User: The target is a DUF86 domain-containing protein from Candidatus Marsarchaeota group 2.

Target sequence: MSEEEFWSCYSEIEEAAHSSFEEFASSDKLLDKALEGIRGCLRVTEGEAKRLAERMGLDVNGNIIELSWVLAKARVISPKLLDDLEDVYAISQKGADRLTVYSALIRSMEVIEALWSSVRSQLNEPTHR

Starting minibinder sequence: SNMTDEEREDYYFERFAVVMDSILEYARAGGFTPEDVELFRAAIPIAGGSSPREAEYFNKVLAEFEAQ

The two are predicted to dock like this:
Amino acid sequence: MSEEEFWSCYSEIEEAAHSSFEEFASSDKLLDKALEGIRGCLRVTEGEAKRLAERMGLDVNGNIIELSWVLAKARVISPKLLDDLEDVYAISQKGADRLTVYSALIRSMEVIEALWSSVRSQLNEPTHR
Amino acid sequence: SNMTDEEREDYYFERFAVVMDSILEYARAGGFTPEDVELFRAAIPIAGGSSPREAEYFNKVLAEFEAQ
């Protein structure tokens, strides 16, 4: 369920990134697809990150940025990935212009996939104890 | 899933380059205003890539803007 939902949201970003900038700049639908894809990926990953943090006995309160900070401190993800995620999150939450969103689509996909993979990898490890 | 870390990096770089080429084509067609150029320059911290080759590509696009 969550994996299927994640890749569905991810593919929305990918589909938007296959458009030319001319197509993207002239289509509210493509802009919405890109932003909703990013937000969806982050929302699904947040749920998995909460599951992981809870299993590890860590603080589960907060959004994906706060959870990622907790996970970085626990060495689940790198500080570099956390810094990159802050950029992606900012694009998803503030009304960035179309040129900024389009130019950042591929970096957003890469960062989101890395975060998802790190969280899922840890969830698939046997419990220590 | 079956990609090495290097293959994944190359995949994302290739996609990044396609996106930058599309912006460059739009710029060459006269599609951007001076205000748009300033927005692109301000996007460097967010969109300019995390590797030397991505940064080089981003700066190539920026240089085309400045040549107009």
């Amino acid at each position: 369920m969550s994996e299927e939902e994640f890749w569905s949201c991810y593919s929305e970003i990918e589909e938007a990134a296959h458009s030319s900038f001319e197509e993207f700049a002239s289509s509210d639908k493509l802009l919405d697809k890109a932003l909703e894809g990013i937000r969806g990926c982050l929302r699904v990953t947040e749920g998995e990150a909460k599951r992981l943090a809870e299993r590890m006995g860590l603080d589960v309160n907060g959004n994906i940025i706060e959870l990622s900070w907790v996970l970085a401190k626990a060495r689940v993800i790198s500080p570099k990935l956390l810094d990159d995620l802050e950029d992606v999150y900012a694009i998803s939450q503030k009304g960035a212009d179309r040129l900024t969103v389009y130019s950042a689509l591929i970096r957003s996909m890469e960062v989101i996939e890395a975060l998802w993979s790190s969280v899922r990898s840890q969830l698939n490890e046997p419990t220590h104890r | 899933s079956n990609m090495t870390d290097e293959e994944r990096e190359d995949y994302y770089f290739e996609r990044f380059a396609v996106v930058m080429d599309s912006i460059l084509e739009y710029a060459r067609a006269g599609g951007f205003t001076p205000e748009d150029v300033e927005l692109f320059r301000a996007a460097i911290p967010i969109a300019g890539g995390s590797s030397p080759r991505e940064a080089e590509y981003f700066n190539k696009v920026l240089a085309e803007f400045e040549a107009q």

Every structure and every effect on binding discussed here is computed, not measured.

The first step is I46A, in the binder's second helix, where Ile46 rests against the target's Asp87 and Ile91. What happens?

Model: Predicted binding stays about the same, so the starting design remains the running best. Ala46 only grazes the target's Asp87, Ile91, Thr100, Ala104 and Arg107, which suggests that the larger side chain brings little net benefit.

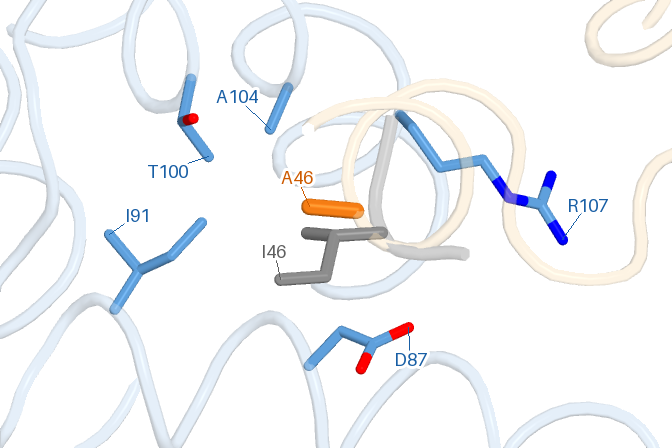
I46A beside target Asp87, Ile91, Thr100, Ala104 and Arg107, with the old side chain gray, the new one orange and the target's residues blue. Dashes in these pictures mark polar contacts in a single prediction; the text goes by what most predictions agree on, which may be fewer bonds.

User: In the binder's first helix, Phe16 lies against the target's Ile106. What does F16L do?

Model: It is predicted to be harmless, but is not kept. Leu16 brushes the target's Ser103 and Ile106, and the binder's Phe32 loses its contact with target Phe21. An aromatic ring seems dispensable at position 16.

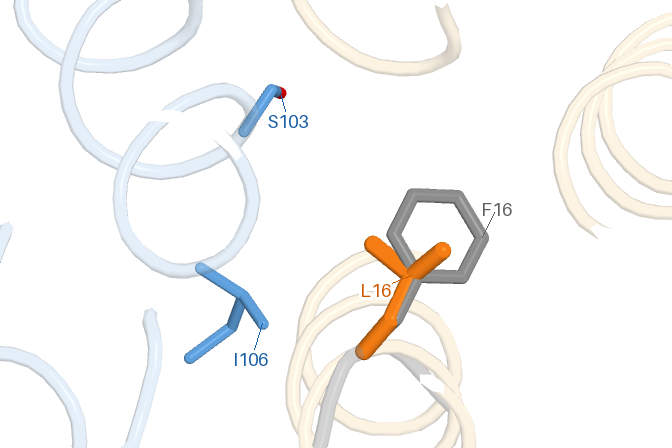
F16L with target Ser103 and Ile106.

User: Y11F removes the hydroxyl from the binder's Tyr11, a first-helix residue that hydrogen-bonds to the target's Glu14. How does it fare?

Model: The modelled interface is about as good as before, and the running best stands. Phe11 loses the hydrogen bond and only skims target Tyr10, while the binder's Arg15 gains a salt bridge with Glu14. That new pairing may make up for the loss.

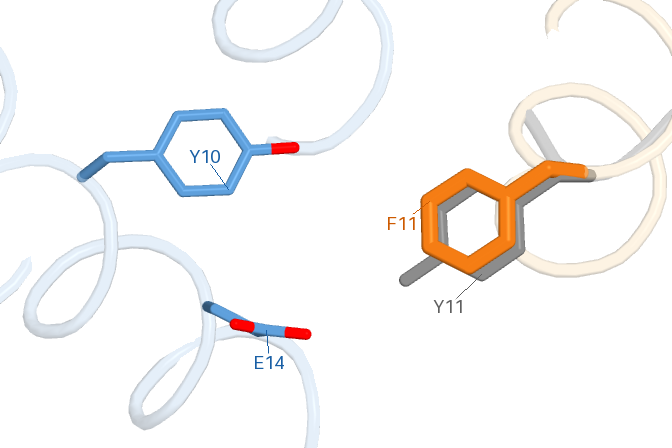
Y11F with target Tyr10 and Glu14.

User: What about L39K? The binder's Leu39, in the second helix, sits against Asp97 in a target loop.

Model: Expected binding hardly changes, so leucine stays. Lys39 makes only faint contact with the target's Asp97, Leu99 and Thr100. Placing a positive charge near the aspartate does not produce a salt bridge here.

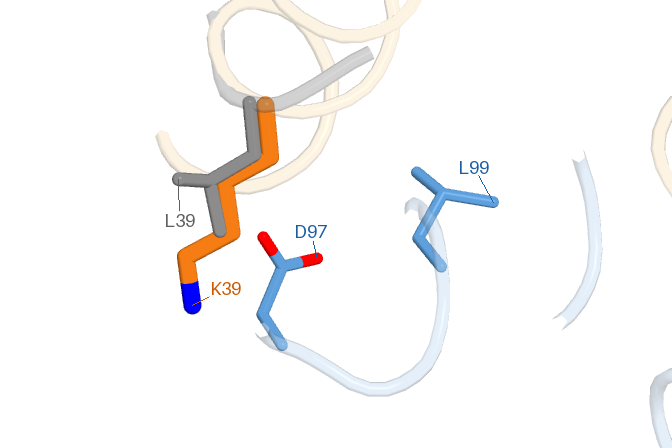
L39K with target Asp97 and Leu99.

User: The binder's Ile23, in the first helix, nestles among the target's Phe21, Leu99, Tyr102 and Ser103. What comes of I23V?

Model: It gives a comparable predicted binder and is not carried forward. Val23 no longer reaches Ser103 but keeps the other partners. A slightly shorter branched side chain apparently still covers the hydrophobic part of this patch.

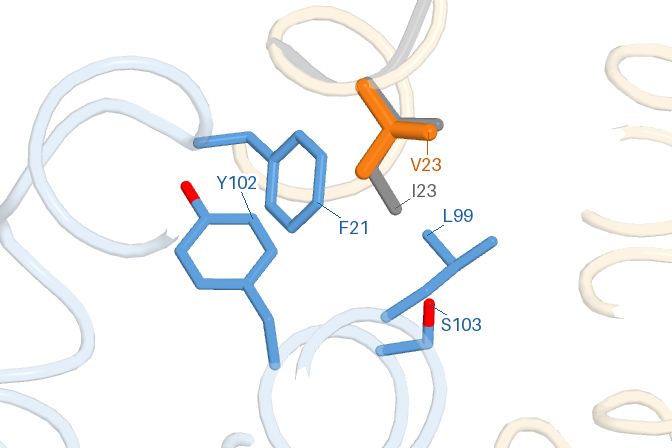
I23V among target Phe21, Leu99, Tyr102 and Ser103.

User: D36R reverses a charge in the binder's second helix, where Asp36 just reaches the target's Leu99. What is the result?

Model: The modelled interface neither improves nor deteriorates, and aspartate stays. Arg36 grazes the target's Ala25 and Leu99. Elsewhere, binder Arg15 meets target His18, binder Ser50 meets target Glu110, and the backbone of binder Gly48 hydrogen-bonds to target Arg107. These added contacts bring no evident advantage.

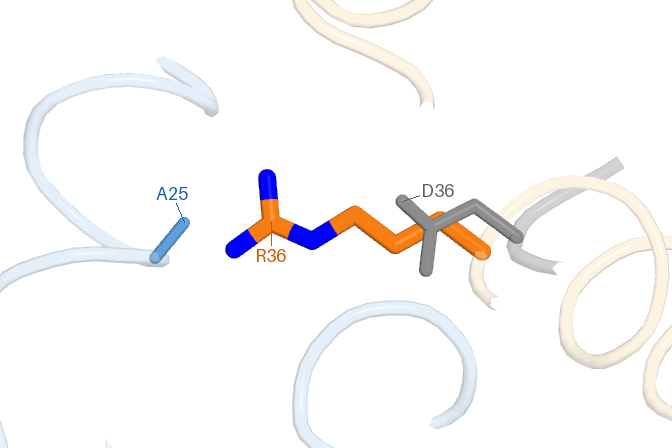
D36R with target Ala25.

User: The binder's Gly48, at the end of the second helix, has only a glancing contact with the target's Arg107. What does G48V do?

Model: The design is predicted to bind more tightly and becomes the running best. Val48 has the same marginal contact with Arg107, so the contacts do not explain the gain. One possibility is that replacing a flexible glycine steadies the helix end and the loop after it.

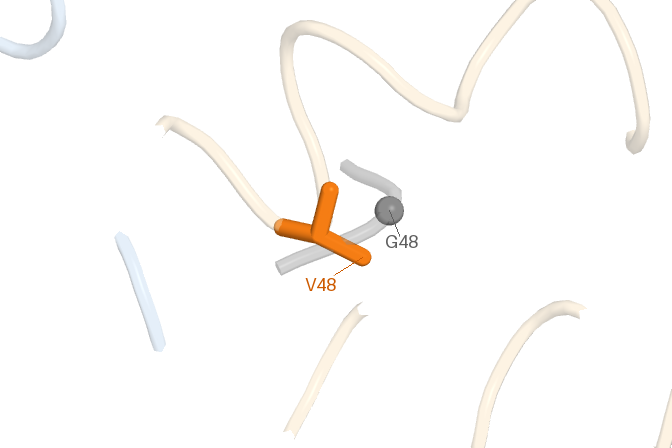
G48V, with no target residue close enough to be drawn.

User: In that loop, the binder's Ser50 hydrogen-bonds to the target's Asp84 through both backbone and side chain. How does S50K compare?

Model: Predicted binding is level with the running best, which keeps serine. Lys50 gives up the bonds to Asp84 and instead lies against target Asp83, forming a salt bridge. One polar attachment seems to stand in for the other.

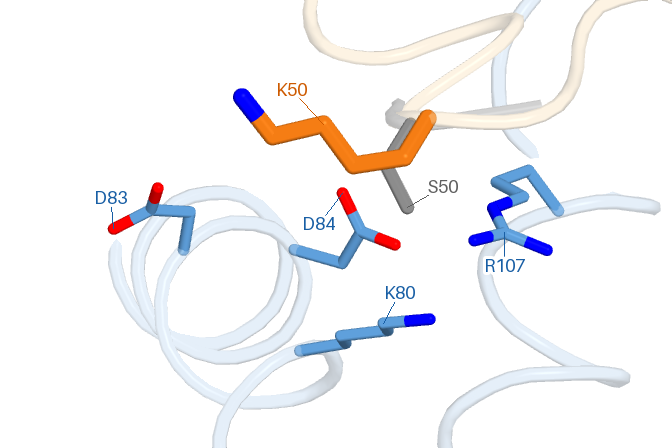
S50K with target Lys80, Asp83, Asp84 and Arg107.

User: F40Y adds a hydroxyl to the binder's Phe40, which leans on the target's Leu99 from the second helix. What follows?

Model: This variant is expected to be a weaker binder and is dropped. Tyr40 keeps only a light touch on Leu99, although binder Ile46 gains contact with target Thr100. The polar hydroxyl probably suits this hydrophobic spot poorly and may shift the ring.

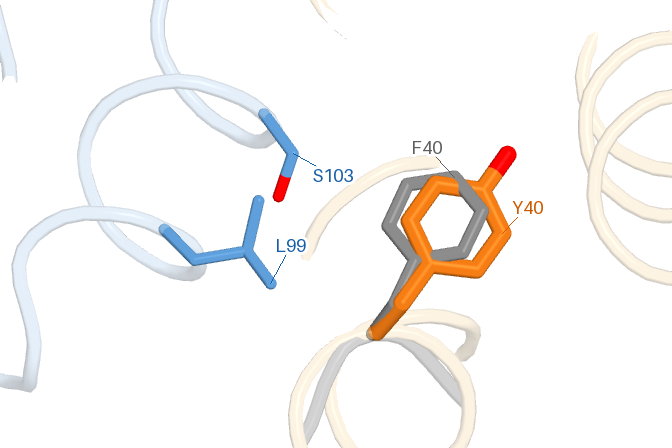
F40Y with target Leu99 and Ser103.

User: L39F returns to the binder's Leu39, next to the target's Asp97. How does a ring do there?

Model: The modelled interface deteriorates, so leucine is retained. Phe39 still sits against Asp97, and the contacts show no clear cause. A bulky, rigid ring may be harder to accommodate beside this charged loop than leucine or a flexible lysine.

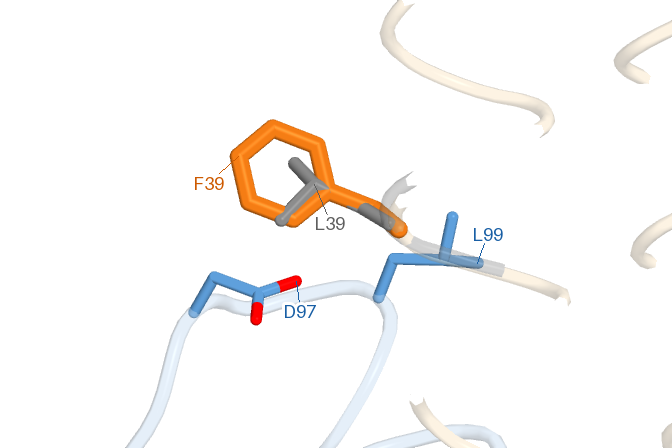
L39F with target Asp97 and Leu99.

User: And L39R, replacing that same leucine beside the target's Asp97?

Model: The substitution is predicted to be harmless, and the running best is unchanged. Like lysine, Arg39 only brushes the target's Asp97, Leu99 and Thr100, without a salt bridge. The position seems to accept flexible side chains more readily than an aromatic one, with no reward for positive charge.

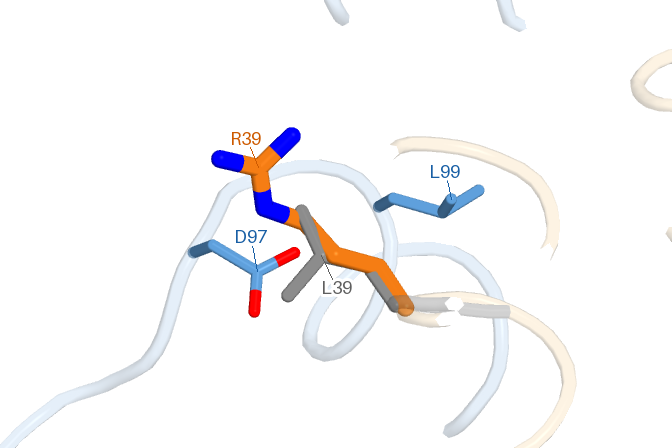
L39R with target Asp97 and Leu99.

User: D36F puts a hydrophobic ring in place of the binder's Asp36, which lies at the fringe of the target's Leu99. What is predicted?

Model: Binding is expected to be much the same, so it is not adopted. Phe36 settles against the target's Phe21 and Leu99, but binder Phe32 loses Leu99 and binder Leu39 loses target Asp97. Binder Ile46 also trades target Ala104 for Thr100. The ring appears to redistribute packing more than add to it.

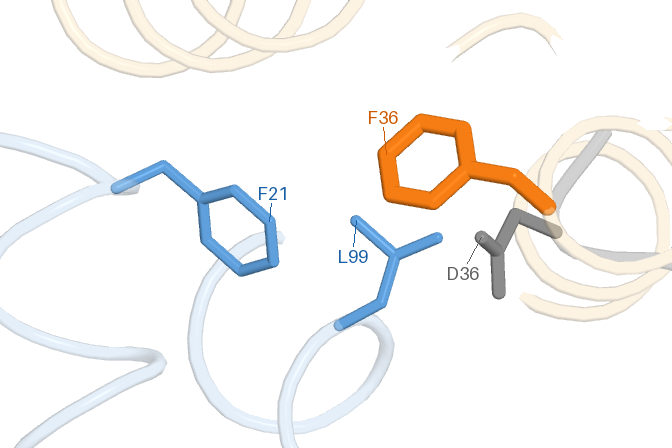
D36F with target Phe21 and Leu99.

User: The binder's Gly49, in the loop after the second helix, lightly contacts the target's Asp84 and Arg107. What happens with G49N?

Model: The design is predicted to bind more weakly, and glycine stays. Asn49 hydrogen-bonds to target Glu110, and the backbones of binder Pro45, Ile46 and Val48 bond to target Arg107. However, binder Ser50 loses its bonds to Asp84. Glycine may allow a loop shape that asparagine disfavors, and unlike in S50K, no salt bridge to target Asp83 replaces the lost attachment.

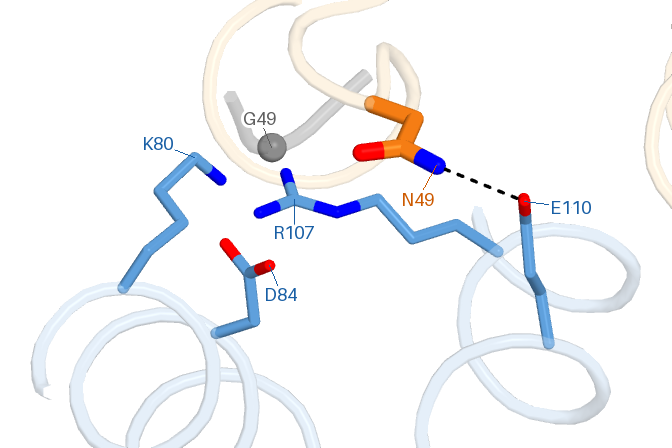
G49N with target Lys80, Asp84, Arg107 and Glu110.

User: R8K changes the binder's Arg8, a first-helix residue just within reach of the target's Glu113. Does it matter?

Model: It makes no appreciable difference to predicted binding and is not kept. Lys8 skims the target's Glu113 and Ser117. The charge is conserved and the position is peripheral, which probably explains the tolerance.

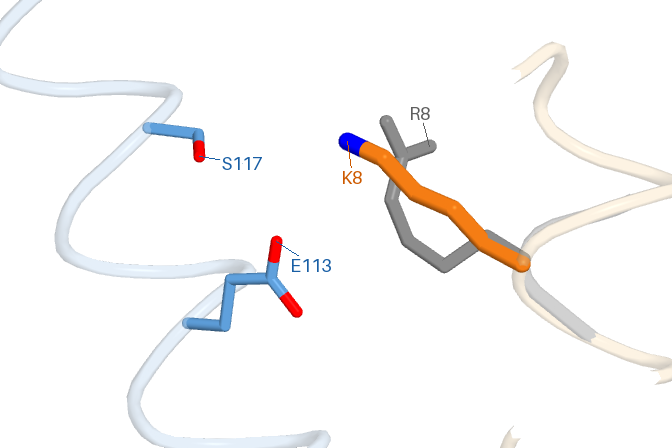
R8K with target Glu113 and Ser117.

User: The binder's Tyr12, also in the first helix, hydrogen-bonds to the target's Tyr10 and Glu113 and presses against Ile106, Met109, Glu110 and Glu113. What does Y12H do?

Model: The modelled interface holds steady, and the running best keeps tyrosine. His12 preserves the hydrogen bonds and the packing with Ile106 and Glu110, though not with Met109 or Glu113. Binder Arg8 gains a hydrogen bond to target Tyr10, and binder Arg15 meets target His18. A smaller polar ring seems able to do much of the same job.

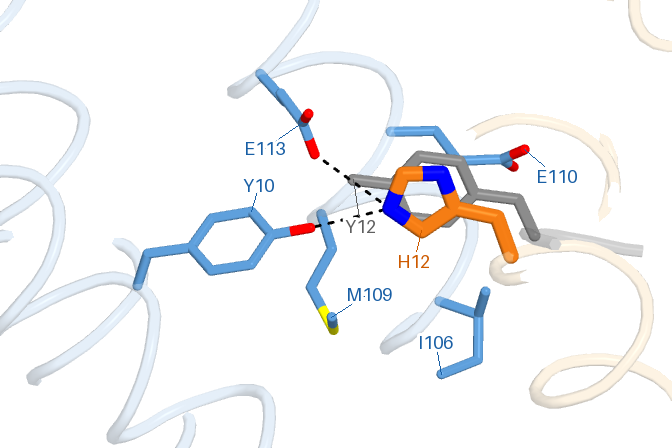
Y12H with target Tyr10, Ile106, Met109, Glu110 and Glu113.

User: What about I46A on the running best, which carries G48V? Here the binder's Ile46 rests against the target's Asp87, Ile91 and Ala104.

Model: This time the substitution is predicted to be helpful, and G48V+I46A becomes the running best. Ala46 only grazes those residues and target Arg107, so no new packing accounts for it. Alanine favors helices and may let this segment sit more comfortably once Val48 is present. Since I46A is neutral in the starting design, its benefit appears to depend on that neighbor.

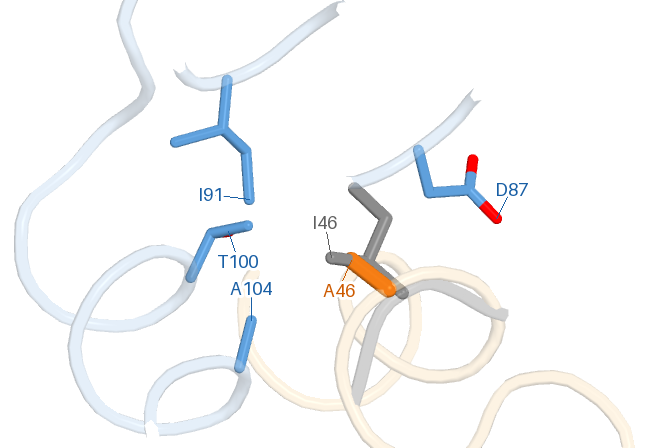
I46A with target Asp87, Ile91, Thr100 and Ala104.

User: F65I is in the binder's third helix, where Phe65 has no lasting contact with the target. How does it fare?

Model: The result is a better predicted binder, which becomes the running best. Ile65 has no lasting target contact either, so the contacts offer no explanation. An indirect effect on how the binder's helices fit together is possible.

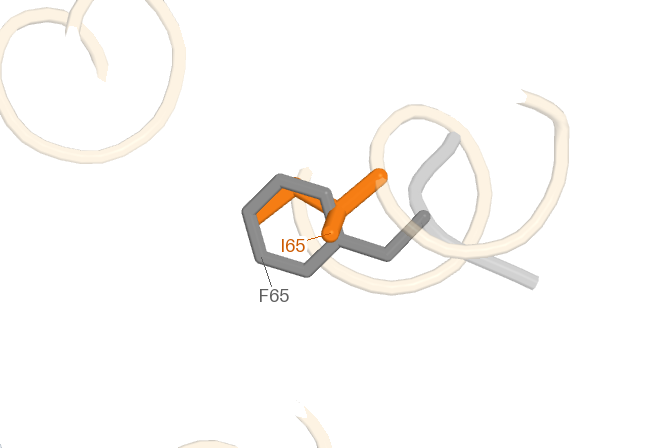
F65I, with no target residue close enough to be drawn.

User: Which design is best overall?

Model: The one carrying I46A+G48V+F65I. It is a far better predicted binder than the starting design, and its interface is modelled with confidence.

Its sequence: SNMTDEEREDYYFERFAVVMDSILEYARAGGFTPEDVELFRAAIPAAVGSSPREAEYFNKVLAEIEAQ

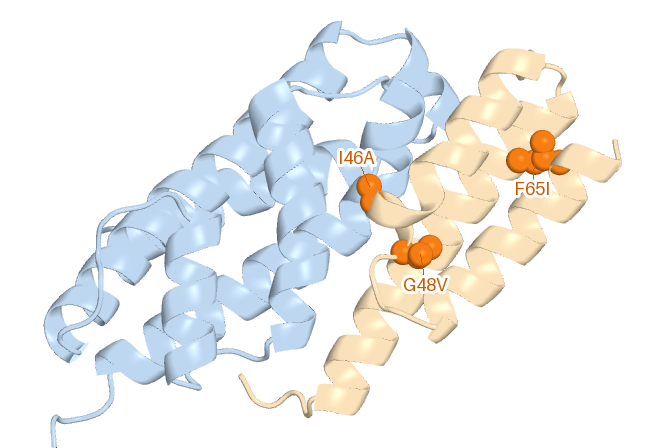
The whole final complex, with the target pale blue, the binder pale orange and the side chains changed by I46A+G48V+F65I as orange spheres.

User: What does this target want from a binder?

Model: The predictions favor a helix that lays hydrophobic side chains along the target's Phe21, Leu99, Tyr102, Ser103 and Ile106. The binder's Phe16, Val19, Met20, Ile23 and Tyr26 fill that role, with leucine tolerated at 16 and valine at 23. Binder Phe32 and Phe40 add cover for Leu99, while the small Ala43 and Ala47 fit against target Thr100 and Ser103.

Polar contacts border this patch. Binder position 12 suits a ring that can hydrogen-bond to target Tyr10 and Glu113, whether tyrosine or histidine. Binder Arg15 forms a salt bridge with target Glu14, binder Ser22 bonds to the backbone of target Phe21, and binder Ser50 bonds to target Asp84. Many of these positions are never varied, so their roles rest on the modelled structure alone.

The predictions also favor valine at binder position 48, alanine at 46 alongside it, and isoleucine at 65, none of which makes close contact with the target. They disfavor tyrosine at 40, phenylalanine at 39 and asparagine in place of the loop's Gly49, and they show no net gain from a positive charge at 36, 39 or 50.